# Varying a nanobody against an AAA family ATPase

Target, an AAA family ATPase from Chloroflexota: MPGAVEPSHPRIAIVGPCGAGKSTLAAGLSARHFNAHQIAQEHSYVPNMWQVVSKPDILIYLDASFESCNQRKRLDWNLKDHAEQIHRLRHAREYCEIYILTDGLTPDEILTHAVQALEGLI

Starting nanobody, numbered sequentially along the chain: QVQLQESGGGLVQPGGSLRLSCAASGFPINVLVMSWVRQAPEKGLEWVSTIFRNPDGTYYKDSVKGRFTVSRDNAKNTLYLQMNSLKPEDAAQYYCARIIAVNEDSLRGLEILRGQGTQVTVSS

Predicted structure:
Amino acid sequence: MPGAVEPSHPRIAIVGPCGAGKSTLAAGLSARHFNAHQIAQEHSYVPNMWQVVSKPDILIYLDASFESCNQRKRLDWNLKDHAEQIHRLRHAREYCEIYILTDGLTPDEILTHAVQALEGLI
Amino acid sequence: QVQLQESGGGLVQPGGSLRLSCAASGFPINVLVMSWVRQAPEKGLEWVSTIFRNPDGTYYKDSVKGRFTVSRDNAKNTLYLQMNSLKPEDAAQYYCARIIAVNEDSLRGLEILRGQGTQVTVSS
Repeated sequence: MPGAVEPSHPRIAIVGPCGAGKSTLAAGLSARHFNAHQIAQEHSYVPNMWQVVSKPDILIYLDASFESCNQRKRLDWNLKDHAEQIHRLRHAREYCEIYILTDGLTPDEILTHAVQALEGLI
Repeated sequence: QVQLQESGGGLVQPGGSLRLSCAASGFPINVLVMSWVRQAPEKGLEWVSTIFRNPDGTYYKDSVKGRFTVSRDNAKNTLYLQMNSLKPEDAAQYYCARIIAVNEDSLRGLEILRGQGTQVTVSS
């Protein structure tokens, strides 16, 4: 059966800076029966950690500007912290299959964009 | 510098076979989800096949299932498309491609990194 050569549940990993909405998207995709999980790449000194520890079939990069992260998060966030997280995410940014800039988007809009992108790639 | 170079195209009779190659440089091919796409004259790009980072994860356009096989050789950093039972409708310029679904600043689209392509001609 041609459809049977693909994984029935491709493993989807989500990365991005703090405040980009990774956990909310993972929950929304899981509720729609996607096999999705977030990876804390933004906290890792190993740039390709997402690849070696998870080996996801599809990588979603949720991006957010410092301003958006700061508005969504609390006080201790600063530009240097954000820039450090972006640096730790550089490998994932280079090799993702889905890139979503979340600035100005609600969680429902982010989920809609992610689902549309997944359906377009699979 | 990231580069893809397709080869292996040519002229075949209907029912014939070709094996296309896509040599990648500047990145390890096993880190990406890779696709084969094709373009017939005056038509847009048409998706043909995808191979995930897991070699068992392959997908095919319905019209080529059972006839085409995508694979890769990580040691040679090369992607392959084995095409059997070729039909006139398969004639096209074939590209290996990295496709990224992008949503940025209300723009939605696909970014496609591909090579120059290789021509497949099927004459009856």

All structures and outcomes described here were predicted by computation, and none was measured.

## The three CDRs and their edges

The V31->W/Y59->G/R98->F variant was predicted to be a weaker binder than the starting design, which remained the incumbent, the best design so far. Originally, V31 in CDR1 rested against target Q51 and Y95, Y59 in CDR2 lay on target E6 and P7, and R98 in CDR3 hydrogen-bonded to the target backbone at E94 and C96. Glycine removed a ring and phenylalanine removed hydrogen-bond donors, but the variant could not be placed reliably, and no single mutation could be blamed.

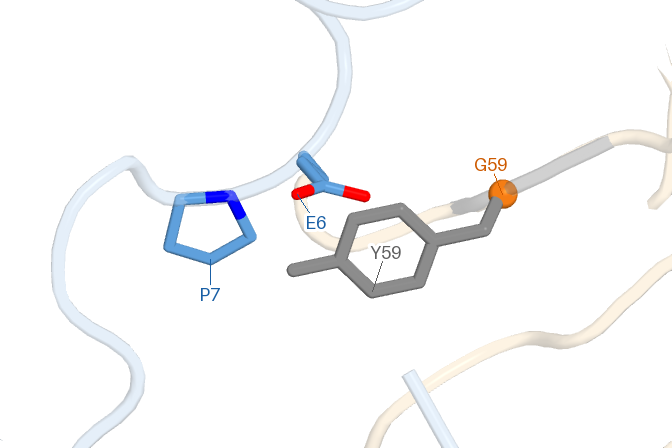
Y59->G laid onto the earlier pose near target E6 and P7, with the old side chain gray, the new orange and target residues blue. Only one of the repeated predictions is pictured each time, with dashes for its possible hydrogen bonds; a bond that most other predictions lack is treated as absent in the text.

With S106->G in CDR3, predicted binding was better, and this variant became the incumbent. Neither serine nor glycine kept a steady hold on the target, and binder Y59 lost its contact with target E6, so the contacts did not explain the gain. Glycine permits backbone angles that other residues resist, which may have helped the loop settle.

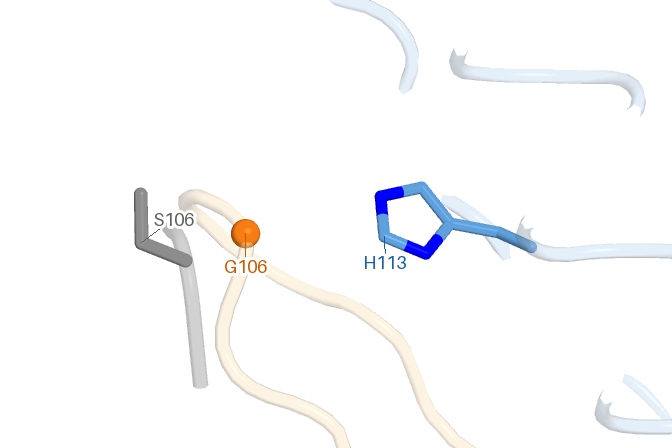
S106->G, shown with target H113.

The G106->A variant, modelled with the target, was seemingly a weaker binder, so glycine stayed. Alanine made no lasting contact either, but nearby, binder N103 traded its backbone-to-backbone bond with target L101 for another hydrogen bond to that backbone, and binder E104 came off the same leucine. Since glycine beat both serine and alanine, even a small side chain here may have strained the loop.

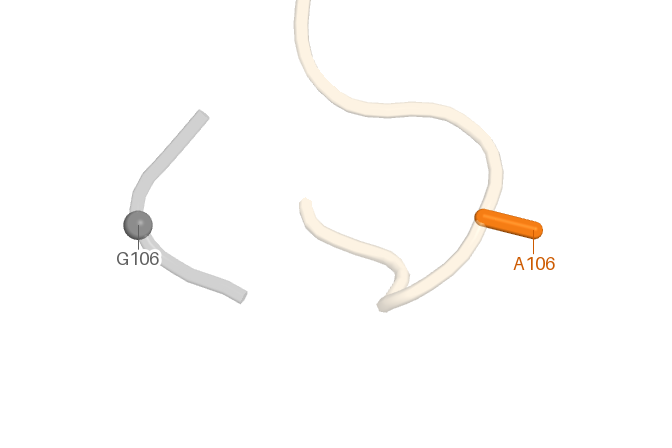
G106->A, with the old binder laid onto the new pose.

## CDR3 and CDR1 around the target strand

L32->A/I100->T/N103->I gave a far tighter predicted binder, and all three mutations were carried forward. In CDR3, I100 had only grazed target C96 and E97, whereas T100 sat against both and hydrogen-bonded to the C96 backbone. Binder I103 gave up asparagine's hydrogen bond to target H113, but kept the backbone pairing with target Y99 and L101 and offered a nonpolar surface to target I100 and H113. In CDR1, A32 largely withdrew from target Y95.

Meanwhile, binder R98 exchanged its bonds to the target backbone for a salt bridge with target E94. A hydroxyl facing backbone and a hydrocarbon facing isoleucine were both plausible matches, although their contributions were not separated.

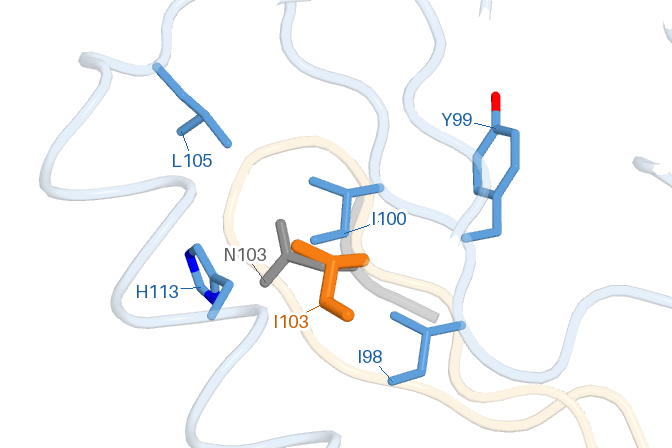
N103->I among target I98, Y99, I100 and H113.

In this binder, R98->H/V102->W sharply reduced predicted binding and was set aside. Histidine, shorter than arginine and usually neutral, lost the salt bridge to target E94 and the contact with Y95. Tryptophan lay against target Y99, as valine had, while binder T100 lost its grip on target C96. The missing charge pair was a likely cost, though the bulky indole may also have shifted the loop.

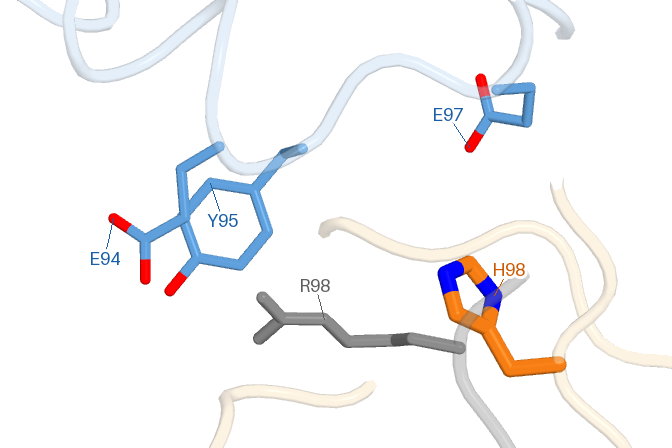
R98->H beside target E94, Y95 and E97.

With V33->Y in CDR1, the modelled nanobody appeared to bind less tightly, and valine was retained. Tyrosine preserved the contact with target E97 and reached target L121, hydrogen-bonding to its backbone. However, binder V102 left target Y99, and binder E111 lost its salt bridge to target R93. Accommodating the ring apparently cost more in CDR3 than it earned locally.

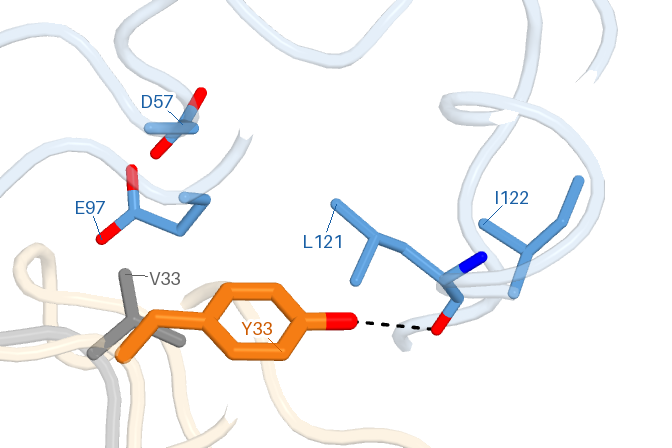
V33->Y with target D57, E97, L121 and I122.

The A101->R/V102->T/I103->R variant was predicted to be a far weaker binder than the incumbent. This stretch had run along a target strand, with binder A101 and I103 pairing with the backbone of target E97, Y99 and L101, and V102 leaning on Y99. No dependable pose emerged for the variant. Long, charged side chains may have disrupted that close pairing.

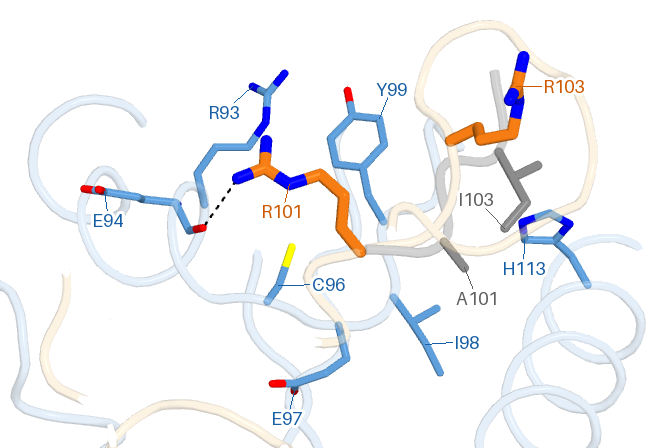
A101->R and I103->R near target E94, E97, Y99 and H113.

## CDR2 and CDR3 at the target's acidic residues

When R53->K/R98->K was made, binding was expected to be much poorer, although both charges were conserved. In CDR2, K53 kept arginine's contact with target W50, its salt bridge to E97 and its bond to the Y95 backbone, but missed the P56 backbone. K98 no longer engaged the target steadily, and the bridge from binder E111 to target R93 also went. Arginine's flat tip donates hydrogen bonds in several directions, which lysine probably could not reproduce at one or both sites.

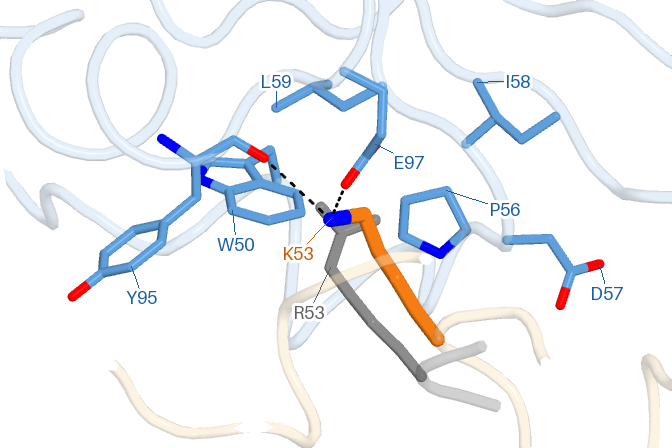
R53->K among target W50, P56, Y95 and E97.

The P55->K/I103->S variant was, in the model, a much weaker binder. P55 in CDR2 had merely brushed target D57, while binder I103 had covered target I100 and H113. Serine would offer little surface there, and replacing proline could have loosened CDR2, but the pose was too uncertain to distinguish these explanations.

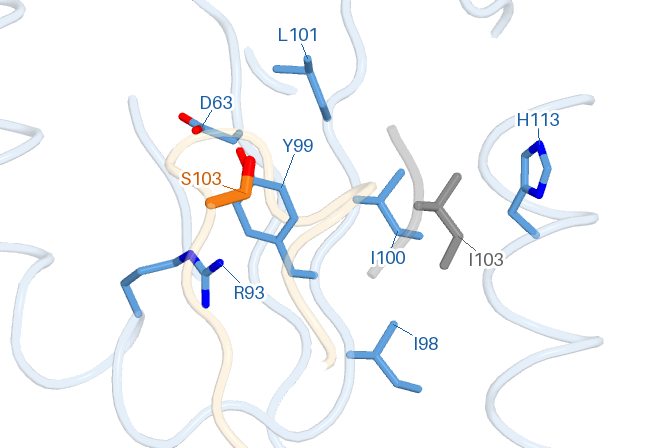
I103->S laid onto the earlier pose, with target Y99, I100, L101 and H113.

Next came R53->L/N54->L, computed to be a far looser binder than the incumbent. Binder N54 had only skimmed target K55 and D57, whereas R53 had tied CDR2 to target E97 and the nearby backbone. Leucine's side chain can form neither salt bridges nor hydrogen bonds, a plausible reason for the decline, though the variant had no trustworthy pose to inspect.

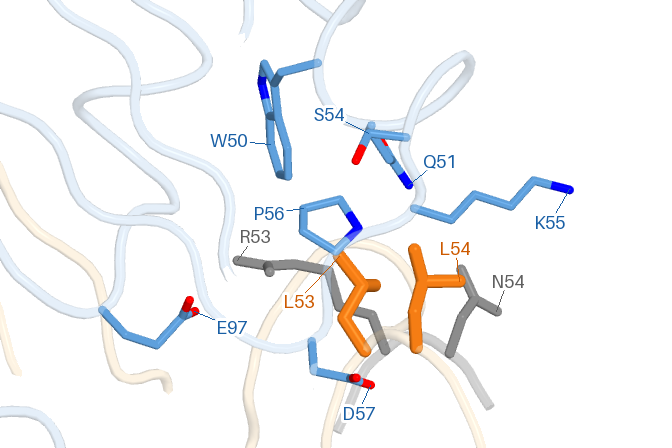
R53->L/N54->L laid onto the earlier pose, near target W50, K55, P56, D57 and E97.

N54->E/T100->E greatly reduced predicted binding, leaving the incumbent in place. Binder N54 had been near target D57, and T100 had touched target E97 while bonding to the C96 backbone. Each mutation therefore put a negative charge beside an acidic target residue. Repulsion was a reasonable inference, but the complex could not be modelled with confidence.

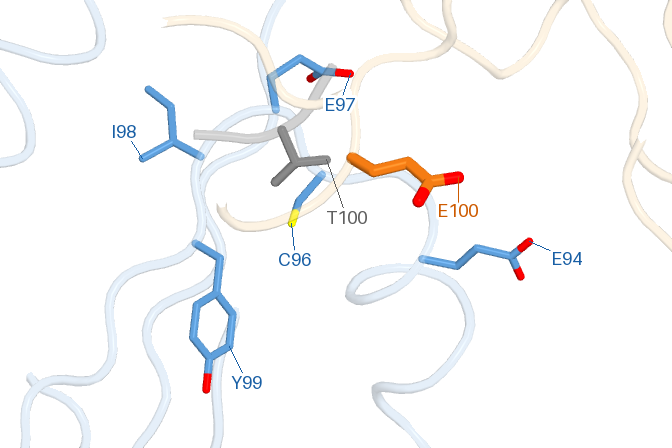
T100->E laid onto the earlier pose, beside target E94, C96 and E97.

## The flanks of CDR2 and CDR3

With G57->L/E104->Q, the modelled binder appeared to hold the target more tightly, and it became the incumbent. Glycine had made no stable contact, but leucine reached target P10 and D57, and neighbouring binder F52 gained contact with target L121. Q104 stayed against target L101 while leaving Y99. Either the added CDR2 packing or the removal of a negative charge could have helped.

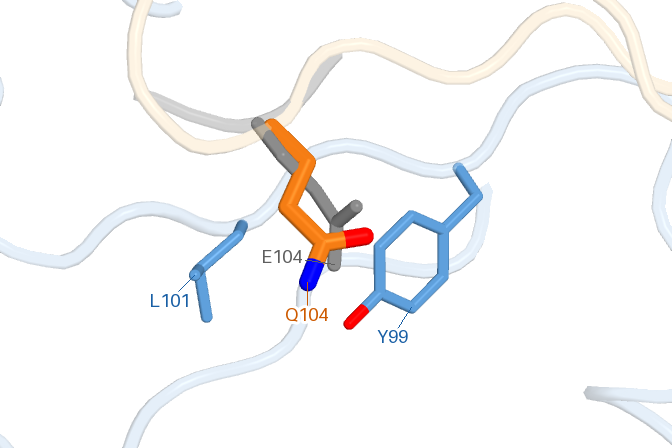
E104->Q with target Y99 and L101.

The F52->Y/I103->F variant was about level with the incumbent in predicted binding and was not adopted. Y52 still lay against target D57 and I58, but hydrogen-bonded to the backbone of L121 instead of packing against it. F103 kept the strand pairing and the contacts with target I100 and H113, and extended to A117. Both sites seemed to accept these rings, although opposing effects could have cancelled.

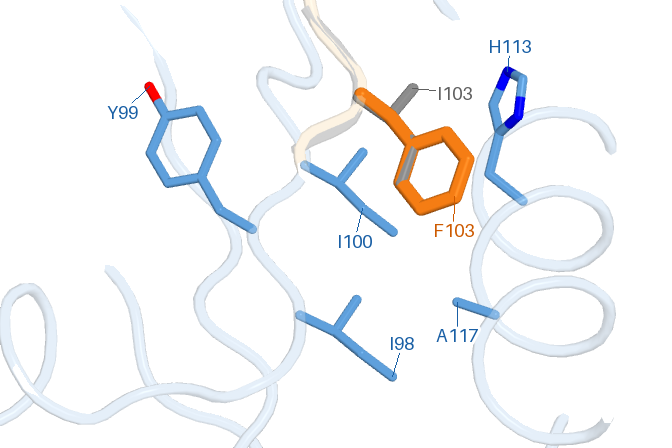
I103->F among target Y99, I100, H113 and A117.

With F52->Q/L57->R, binding was expected to be poorer. Q52 still touched target D57 but lost I58 and L121. R57 formed a salt bridge with target D57 in place of leucine's packing on P10 and D57. Binder R53 also lost its bond to the D57 backbone, and binder Y59 left target I122. The new charge pair apparently could not make up for the hydrophobic contact surrendered.

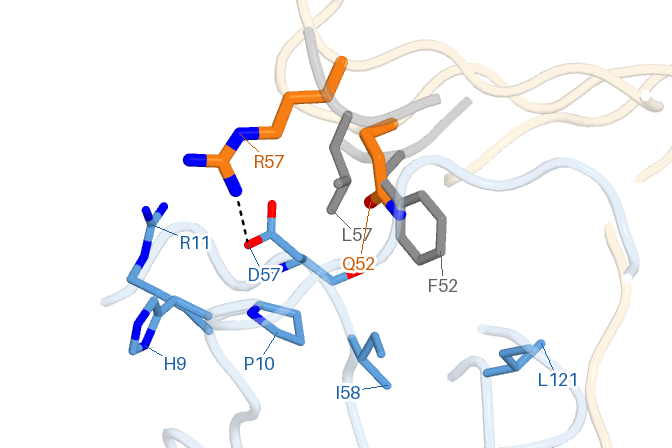
F52->Q/L57->R near target P10, D57, I58 and L121.

## The centre of the interface and the neighbouring helix

The R53->I variant, modelled in the complex, was seemingly a weaker binder. Arginine had rested on target W50, bridged to E97 and bonded to the backbone of P56, D57 and Y95. Isoleucine scarcely reached P56. New CDR1 contacts with target Q51 and Y95 did not compensate, and because this mutation came alone, it showed the model's preference for R53 directly.

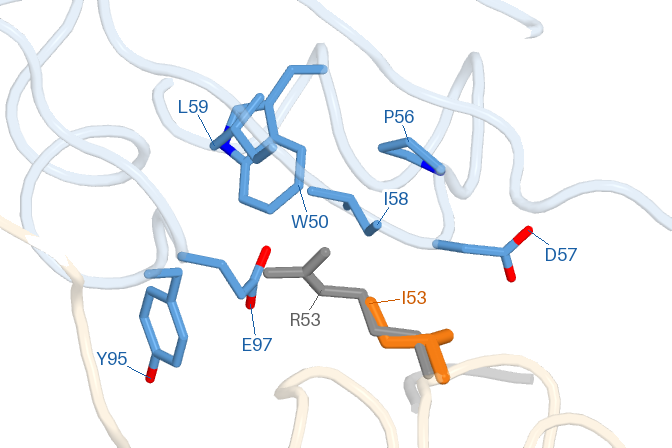
R53->I with target W50, P56, D57, Y95 and E97.

I99->Y/T100->F/R108->S produced a far looser predicted binder than the incumbent. Binder position 99 made only glancing contact before and after. F100 touched target E97 but lacked threonine's bond to the C96 backbone, and S108 lost arginine's hydrogen bond to target Q116 on the helix. Binder R98 also swapped its salt bridge with target E94 for a backbone hydrogen bond. These polar losses probably mattered, but could not be weighed individually.

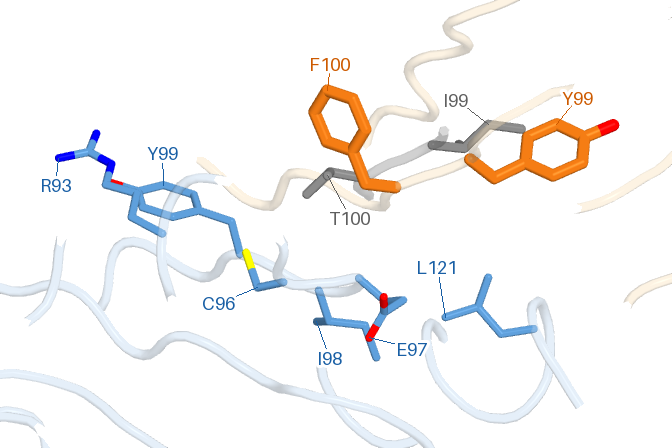
I99->Y/T100->F near target C96, E97, I98 and L121.

In this binder, A101->I left predicted binding essentially unaltered, so alanine stayed. Isoleucine maintained the backbone pairing with target E97 and Y99 and added contacts with A117 and L121. In exchange, binder F52 lost target L121 and binder T100 lost target E97, suggesting that the larger side chain mostly redistributed the packing.

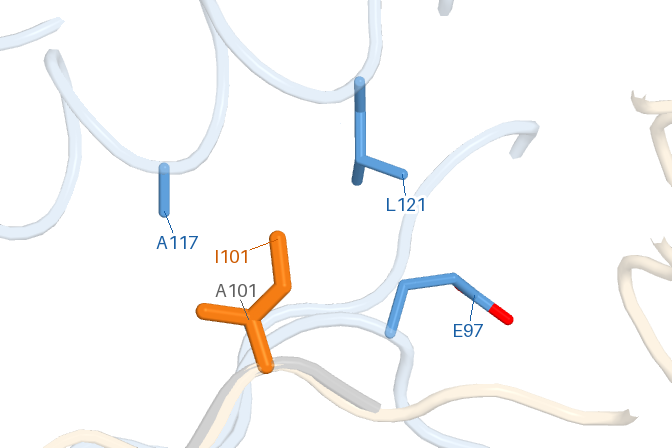
A101->I beside target E97, A117 and L121.

## The whole interface

The best design overall carried L32->A/G57->L/I100->T/N103->I/E104->Q/S106->G. It was predicted to bind far better than the start, with a confidently modelled interface.

Its sequence: QVQLQESGGGLVQPGGSLRLSCAASGFPINVAVMSWVRQAPEKGLEWVSTIFRNPDLTYYKDSVKGRFTVSRDNAKNTLYLQMNSLKPEDAAQYYCARITAVIQDGLRGLEILRGQGTQVTVSS

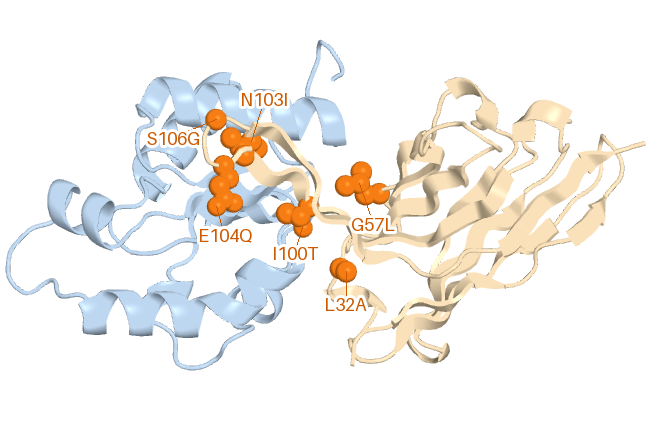
The final complex, with the target pale blue, the binder pale orange and side chains that differ from the start as orange spheres.

Against this target, the predictions favored a CDR3 that paired its backbone, through binder positions 101 and 103, with target E97, Y99 and L101. Alanine or isoleucine served at 101, and the best variants had hydrophobic isoleucine or phenylalanine at 103. They also had a small hydrogen-bonding threonine at 100, though its effect was never isolated. Glycine was preferred at 106 despite making no steady contact.

Around that pairing, the models favored arginine at binder 53, facing target E97 and the surrounding backbone, and probably at 98, facing target E94. An aromatic ring at binder 52 and leucine at 57 suited the patch around target P10, I58 and L121, while compact valine did better than tyrosine at binder 33.

The predictions argued against variants that put acids beside target D57 and E97, replaced the binder's central arginines, even with lysine, or placed arginine or serine at binder 103. Most of that evidence came from combined mutations. Extra bulk brought no predicted benefit when its new contacts displaced existing ones.